The starting design is a helical minibinder of 65 residues, modelled against a thioredoxin-dependent peroxiredoxin from Synechococcales.

Target sequence: MSLDIGEKIPYFSLADQEGKQRSNKDIKGKPLVLFFYPKDDTPGCTAEACGFRDKYDLFQIFGAVVWGVSNDSQDSHRKFADKNKLPFPLLCDEDNSLRKQFGVPKVLGLIDGRVTFIMDSEGIIRYVFNDLLNGPQHVTEALRVLENIR

Starting binder sequence: DRYERRMKKLSPEQQAKVREYVRRLRAAAKAGDKDRMLRVLEEAMQYLGEHQSEFVYDIAKEALR

Backbone model:
Amino acid sequence: MSLDIGEKIPYFSLADQEGKQRSNKDIKGKPLVLFFYPKDDTPGCTAEACGFRDKYDLFQIFGAVVWGVSNDSQDSHRKFADKNKLPFPLLCDEDNSLRKQFGVPKVLGLIDGRVTFIMDSEGIIRYVFNDLLNGPQHVTEALRVLENIR
Amino acid sequence: DRYERRMKKLSPEQQAKVREYVRRLRAAAKAGDKDRMLRVLEEAMQYLGEHQSEFVYDIAKEALR
């Protein structure tokens, strides 16, 4: 059910925390790190987002785009990004349609999962990392994969 | 069974804390409160350490039994 290694990601377009539409169509030729997280302002999600922030210069060196996704509102995303000085878009997936398109599973039948998809410059999934409880590990895995996409 | 084996290796203080997490998770699950479930799981992970994620899932399974 989840999209997997070797698959090309579908077209999508969602507003970020500033109301700007973000689409995979607009990042042609760049790797994409798309990280789905359960909810703004929780300790695990904050640790994950801040981890991406703290290593953001390395993602930029790889030429990679980093986008976060949760079903929180635009206002919630804006506050979360401002509070933590996040330098990347947070996509407003309020109806979970993008999460469903990517097939991100629920955990324990109820909890929206934490899954990071790493795509190469052609939009092909090169890795999928799924771990609800270890938010910072998503950053480590994304960097490892990007280093090997050369 | 794996839950019980891992519980026996904990100090009495740690065992009490884990039983609290089970109780809170059970209540949150019964209420359908996924945000509260996530919060409790994250607290348990922080308390037990990130190397104990399998045990945190065991705690959750015990709560949902």
């Amino acid at each position: 059910m989840s999209l997997d290694i070797g698959e090309k990601i579908p077209y999508f377009s969602l507003a970020d925390q500033e109301g700007k539409q973000r689409s995979n169509k607009d990042i042609k030729g760049k790797p994409l790190v798309l990280f789905f997280y359960p909810k703004d302002d929780t300790p695990g999600c904050t640790a994950e987002a801040c981890g991406f922030r703290d290593k953001y210069d390395l993602f930029q060196i790889f030429g990679a785009v980093v986008w976060g996704v949760s079903n929180d509102s635009q206002d919630s995303h804006r506050k979360f990004a401002d509070k933590n000085k996040l330098p990347f878009p947070l996509l407003c997936d309020e109806d979970n349609s993008l999460r469903k398109q990517f097939g991100v599973p629920k955990v324990l039948g109820l909890i929206d999962g934490r899954v990071t998809f790493i795509m190469d410059s052609e939009g092909i999934i090169r890795y999928v990392f799924n771990d609800l409880l270890n938010g910072p590990q998503h950053v480590t895995e994304a960097l490892r994969v990007l280093e090997n996409i050369r | 069974d794996r839950y019980e084996r891992r519980m026996k290796k904990l100090s009495p203080e740690q065992q009490a804390k884990v039983r609290e997490y089970v109780r809170r998770l059970r209540a949150a699950a019964k209420a359908g409160d996924k945000d509260r479930m996530l919060r409790v799981l994250e607290e348990a992970m922080q308390y037990l350490g990130e190397h104990q994620s399998e045990f945190v899932y065991d705690i959750a399974k015990e709560a949902l039994r």

The binder rests its third and fourth helices on a site made mostly of loops. Binder Met37, Leu38, Met45, Val56, Tyr57, Ala60 and Leu64 cover a largely nonpolar surface formed by target Pro38, Leu108, Leu110, Ile111, Leu132, Leu133 and Asn134. Binder Lys34 pairs with target Asp112, near the like charge of target Lys106, and binder Asp35 pairs with target Lys39. Binder Glu42 forms a salt bridge with target Arg114 and a hydrogen bond to the backbone of target Gly44.

Nothing here is measured: every structure and outcome is a computed prediction.

## Step 1: p.Glu42Ser

Probably, p.Glu42Ser leaves the modelled binder holding the target less tightly. Serine is uncharged and likely too short to replace the glutamate's links to target Arg114 and Gly44. The variant has no reliable placement, and the starting design remains the baseline.

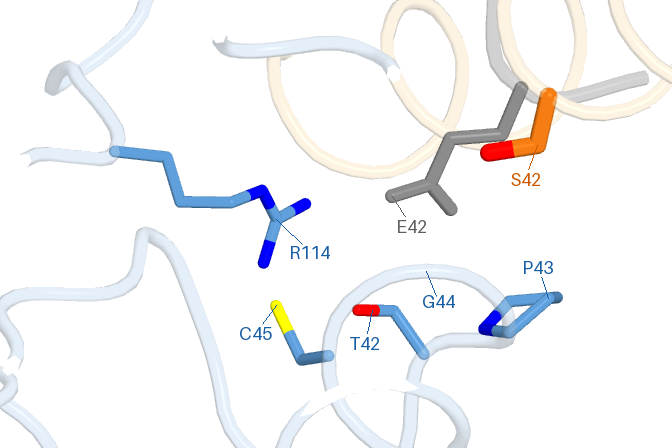
Binder p.Glu42Ser near target Gly44 and Arg114, with the old side chain gray, the new one orange and target residues blue. Only one of the repeated predictions is pictured each time, with dashes for its possible hydrogen bonds; the text goes by what most predictions agree on, which may be fewer bonds.

## Step 2: p.Glu42Arg

Predicted consequence of p.Glu42Arg: greatly weakened binding. Its position on the target is uncertain, but a positive side chain where glutamate paired with target Arg114 would plausibly turn attraction into repulsion. The binder keeps Glu42.

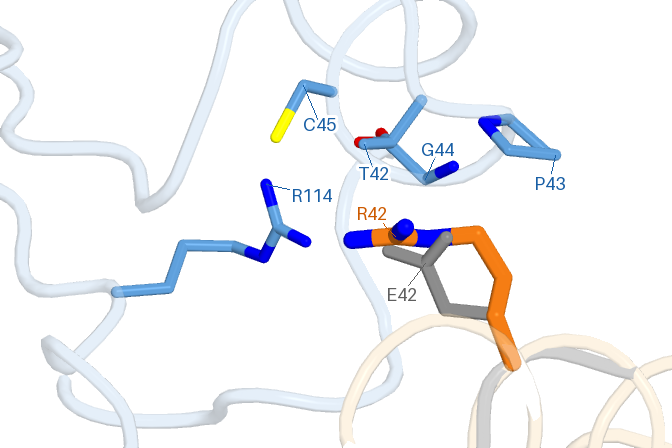
Binder p.Glu42Arg, overlaid on the baseline pose, with target Gly44 and Arg114.

## Step 3: p.Leu41Phe

In the p.Leu41Phe variant, predicted binding is weaker than in the baseline. Binder Leu41 only grazes target Leu108, Ile111, Leu132 and Leu133. A rigid ring may fit this space poorly, although there is no dependable pose to confirm that. Leucine stays.

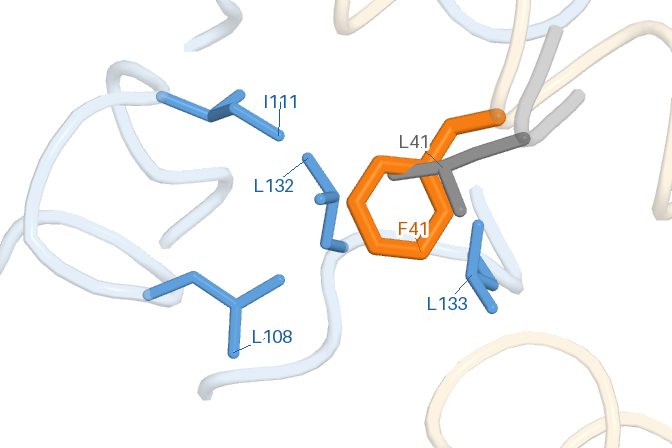
Binder p.Leu41Phe among target Leu108, Ile111, Leu132 and Leu133.

## Step 4: p.Leu41Asp

After p.Leu41Asp, computed binding deteriorates sharply. The new contacts cannot be assigned, but burying a charge beside the target's leucines and isoleucine is likely to be costly. Even a lightly touching position can be demanding. The substitution is dropped.

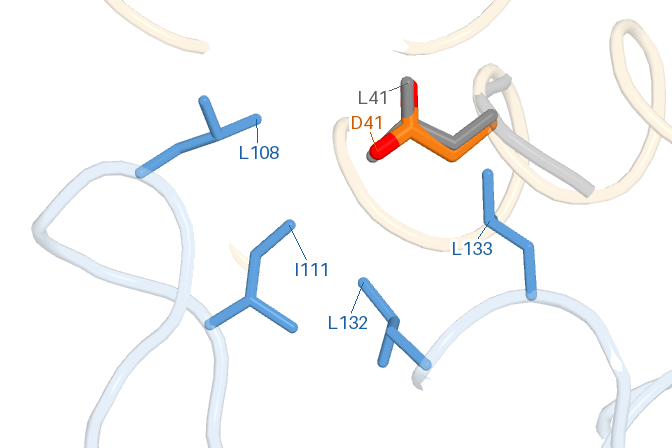
Binder p.Leu41Asp, overlaid on the baseline pose, with target Leu108, Ile111, Leu132 and Leu133.

## Step 5: p.Glu42Val

The effect of p.Glu42Val on predicted target engagement is a large reduction, with no trustworthy pose. Valine's side chain can neither pair with target Arg114 nor accept a hydrogen bond from target Gly44, and its branching suits helices poorly. Either drawback could contribute. The baseline stands.

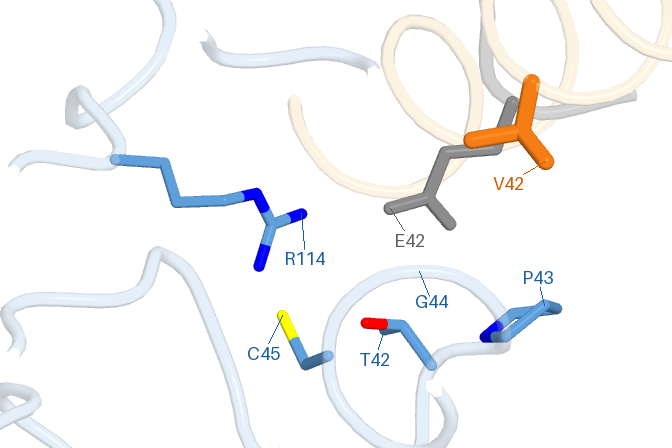
Binder p.Glu42Val beside target Thr42, Gly44 and Arg114.

## Step 6: p.Asp35Glu + p.Leu38Phe + p.Glu42Asn

Together, p.Asp35Glu + p.Leu38Phe + p.Glu42Asn are expected to leave the binder attached far less tightly. They lengthen the acid facing target Lys39, enlarge the residue against target Pro38 and Leu132, and remove the charge facing target Arg114. The last change resembles earlier losses, but the pose is unresolved and the effects cannot be separated. None is kept.

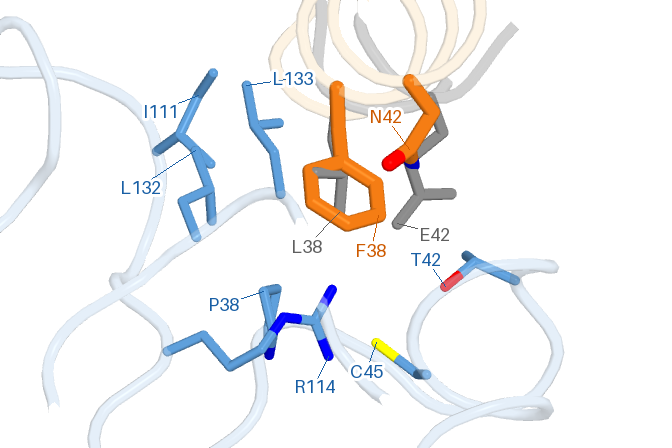
Binder p.Leu38Phe + p.Glu42Asn with target Pro38, Ile111, Arg114 and Leu132.

## Step 7: p.Tyr57Leu

Predicted consequence of p.Tyr57Leu: preserved binding. Leucine takes over the tyrosine's packing against target Leu133, while binder Met37 loses contact with target Leu108. The ring appears dispensable here, but without a gain the baseline retains tyrosine.

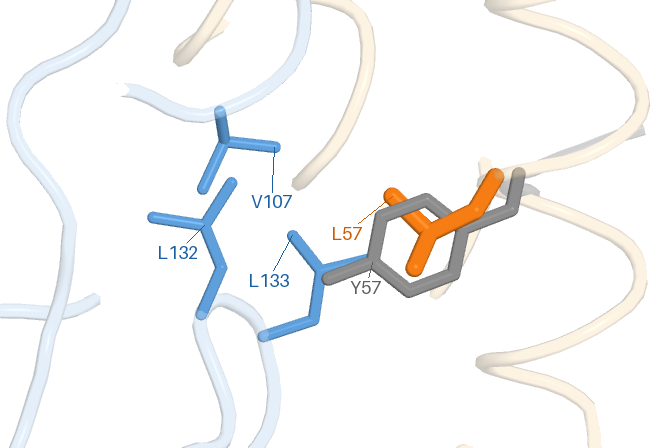
Binder p.Tyr57Leu beside target Val107, Leu132 and Leu133.

## Step 8: p.Tyr57Asp

In the p.Tyr57Asp variant, modelled binding is about as strong as in the baseline. Aspartate gives up the packing on target Leu133 and finds no lasting replacement, which suggests that tyrosine adds little at this stage. The substitution is not adopted.

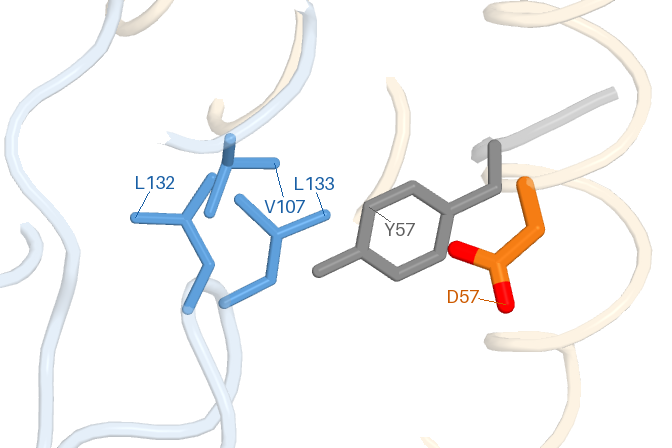
Binder p.Tyr57Asp beside target Val107, Leu132 and Leu133.

## Step 9: p.Leu64Met

After p.Leu64Met, predicted binding improves. Both side chains lie against target Leu108, so the contacts do not explain the difference; flexible methionine may simply settle there more easily. This variant becomes the baseline.

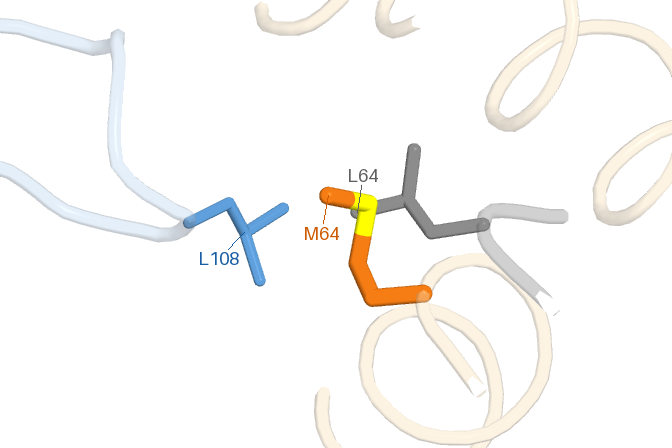
Binder p.Leu64Met with target Leu108.

## Step 10: p.Arg39Trp

The effect of p.Arg39Trp on computed target engagement is an improvement. Arginine has no consistent target partner, whereas tryptophan rests on target Thr42 and Pro43. Rings often pack well on proline, which may account for the gain. Binder Glu42 also acquires a hydrogen bond to target Thr42, while binder Leu38 loses its contact with target Leu132. Trp39 joins Met64 in the baseline.

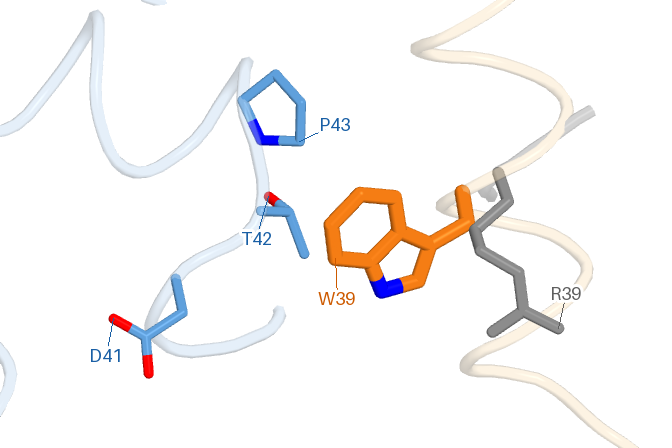
Binder p.Arg39Trp beside target Asp41, Thr42 and Pro43.

## Step 11: p.Glu4Arg

Probably, p.Glu4Arg leaves the modelled binder holding the target about as tightly. Neither side chain makes a persistent target contact from the binder's first helix, so the charge reversal likely goes unfelt at the interface. Glutamate stays.

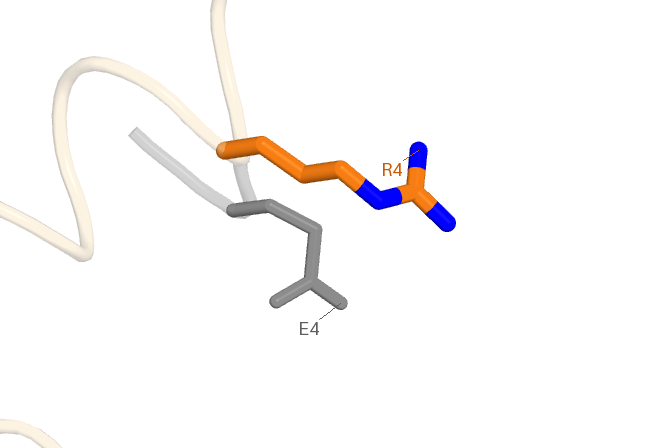
Binder p.Glu4Arg, with no target residue near enough to draw.

## Step 12: p.Glu42Lys

Predicted consequence of p.Glu42Lys: much weaker binding. The baseline glutamate now links target Thr42, Gly44 and Arg114. Lysine yields no reliable pose and, like arginine, presumably meets repulsion from target Arg114. It is discarded.

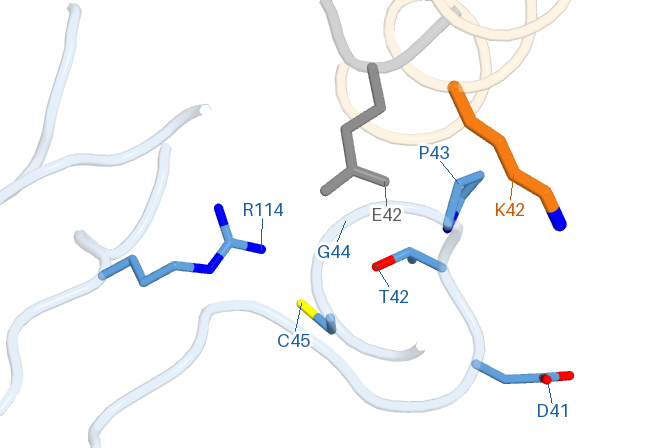
Binder p.Glu42Lys near target Thr42, Gly44 and Arg114.

## Step 13: p.Glu42Val

In the p.Glu42Val variant of the current baseline, predicted binding is far weaker, and placement is again uncertain. Binder Trp39 and Met64 apparently cannot make up for removing the polar links to target Thr42, Gly44 and Arg114. Glutamate remains.

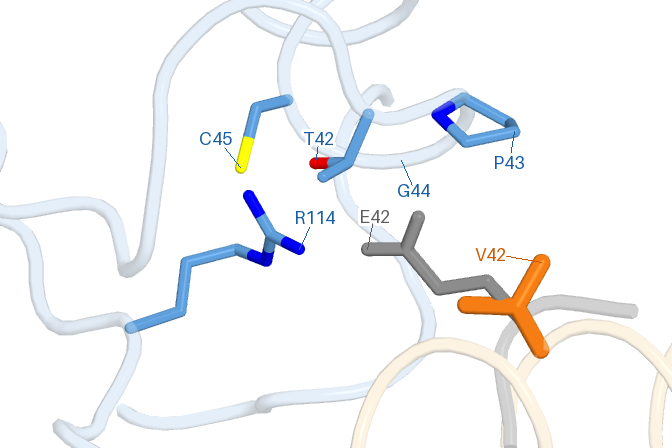
Binder p.Glu42Val with target Thr42, Pro43, Gly44 and Arg114.

## Step 14: p.Arg6Gln + p.Tyr57Trp + p.Met64Leu

After p.Arg6Gln + p.Tyr57Trp + p.Met64Leu, computed binding improves. In the baseline as it now sits, binder Tyr57 touches target Leu133 and hydrogen bonds to target Asp131 and the backbone of target Leu132 and Leu133. Tryptophan trades those bonds for broader packing across target Val107, Leu108, Leu132 and Leu133. Binder position 6 has no regular target contact before or after, and the restored binder Leu64 still meets target Leu108.

Elsewhere, binder Leu38, Glu42 and Met45 gain packing on target Leu132, Gly44 and Asn134, respectively. A larger ring on a nonpolar patch is a plausible cause of the improvement, but no variant isolates it. All three substitutions enter the baseline.

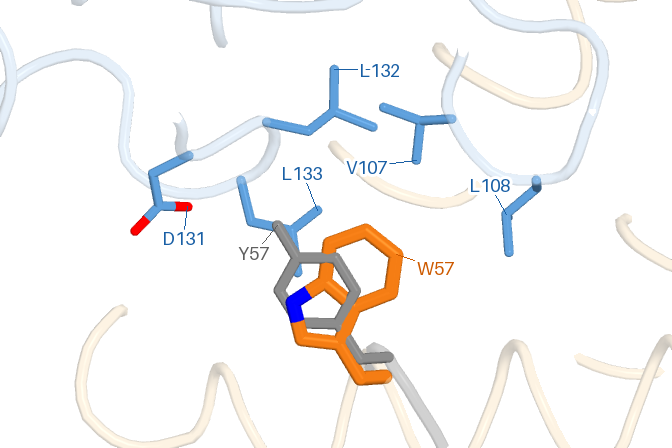
Binder p.Tyr57Trp among target Val107, Leu108, Asp131, Leu132 and Leu133.

## Step 15: p.Glu42Ser

The effect of p.Glu42Ser on predicted target engagement is a reduction. This time the binder keeps a defined pose, with serine touching target Pro43 and binder Leu38 reaching target Thr42, but the glutamate's salt bridge and hydrogen bonds are gone. Being small and polar may make serine less disruptive than valine or a positive residue. It is not kept.

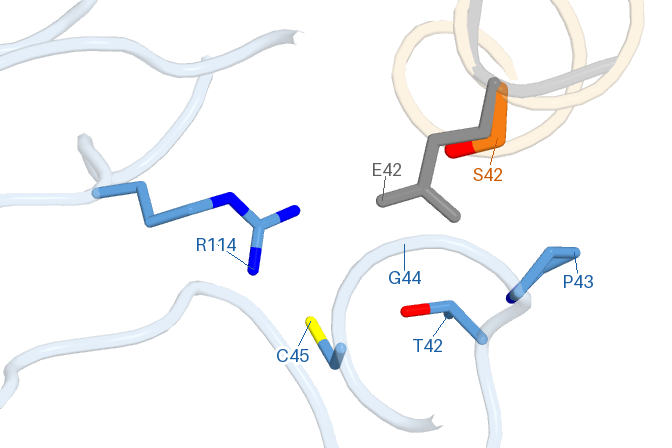
Binder p.Glu42Ser with target Thr42, Pro43, Gly44 and Arg114.

## Step 16: p.Ala29Tyr

With p.Ala29Tyr, the binder is expected to hold the target about as tightly. From the second helix, alanine only brushes target Leu110, while tyrosine lies against it. Binder Met45 meanwhile loses contact with target Asn134, perhaps offsetting any benefit. Alanine stays.

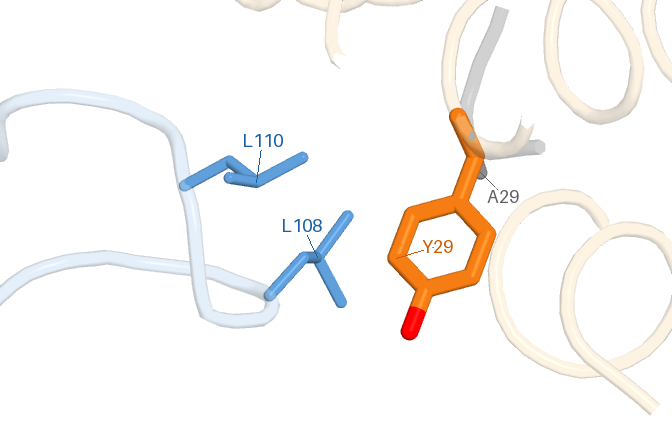
Binder p.Ala29Tyr near target Leu108 and Leu110.

## Step 17: p.Leu64Asp

Predicted consequence of p.Leu64Asp: weakened binding. Aspartate does not maintain the contact with target Leu108 that leucine and methionine both make, suggesting that this position needs a nonpolar side chain. The baseline is unchanged.

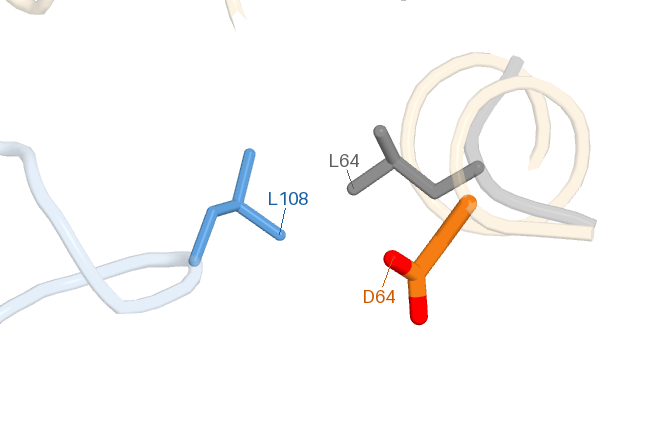
Binder p.Leu64Asp with target Leu108.

## The resulting design

The best design is the baseline from step 14, with predicted binding far better than at the start and a confidently modelled interface. Its net changes are p.Arg6Gln + p.Arg39Trp + p.Tyr57Trp.

Final binder sequence: DRYERQMKKLSPEQQAKVREYVRRLRAAAKAGDKDRMLWVLEEAMQYLGEHQSEFVWDIAKEALR

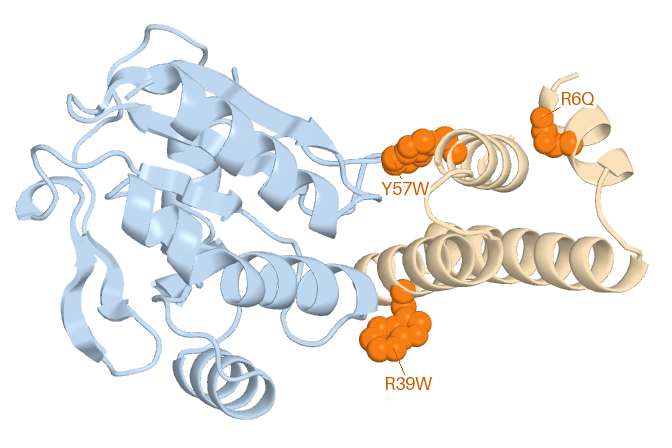
The whole final complex, with the target pale blue, the binder pale orange and side chains that differ from the start as orange spheres.

The predictions favor an acidic anchor beside broad nonpolar packing. The anchor is binder Glu42, which pairs with target Arg114 and hydrogen bonds to target Thr42 and Gly44; every replacement tried fares worse. Tryptophan is favored at binder position 39, over target Thr42 and Pro43. It also appears to suit binder position 57, spanning target Val107, Leu108, Leu132 and Leu133, though that evidence comes from a combined step. Binder position 64 calls for leucine or methionine against target Leu108, with methionine ahead in the only direct comparison.

Binder Met37, Leu38, Met45 and Val56 complete the nonpolar face, and binder Gln46 touches target Pro43. Binder Lys34 and Asp35 supply charges complementary to target Asp112 and Lys39. These roles rest on modelled contacts, as none of these positions is varied alone.

On the binder, the predictions argue against losing the acid at position 42, especially to valine or a positive residue, against aspartate at positions 41 and 64, and against enlarging Leu41 to phenylalanine.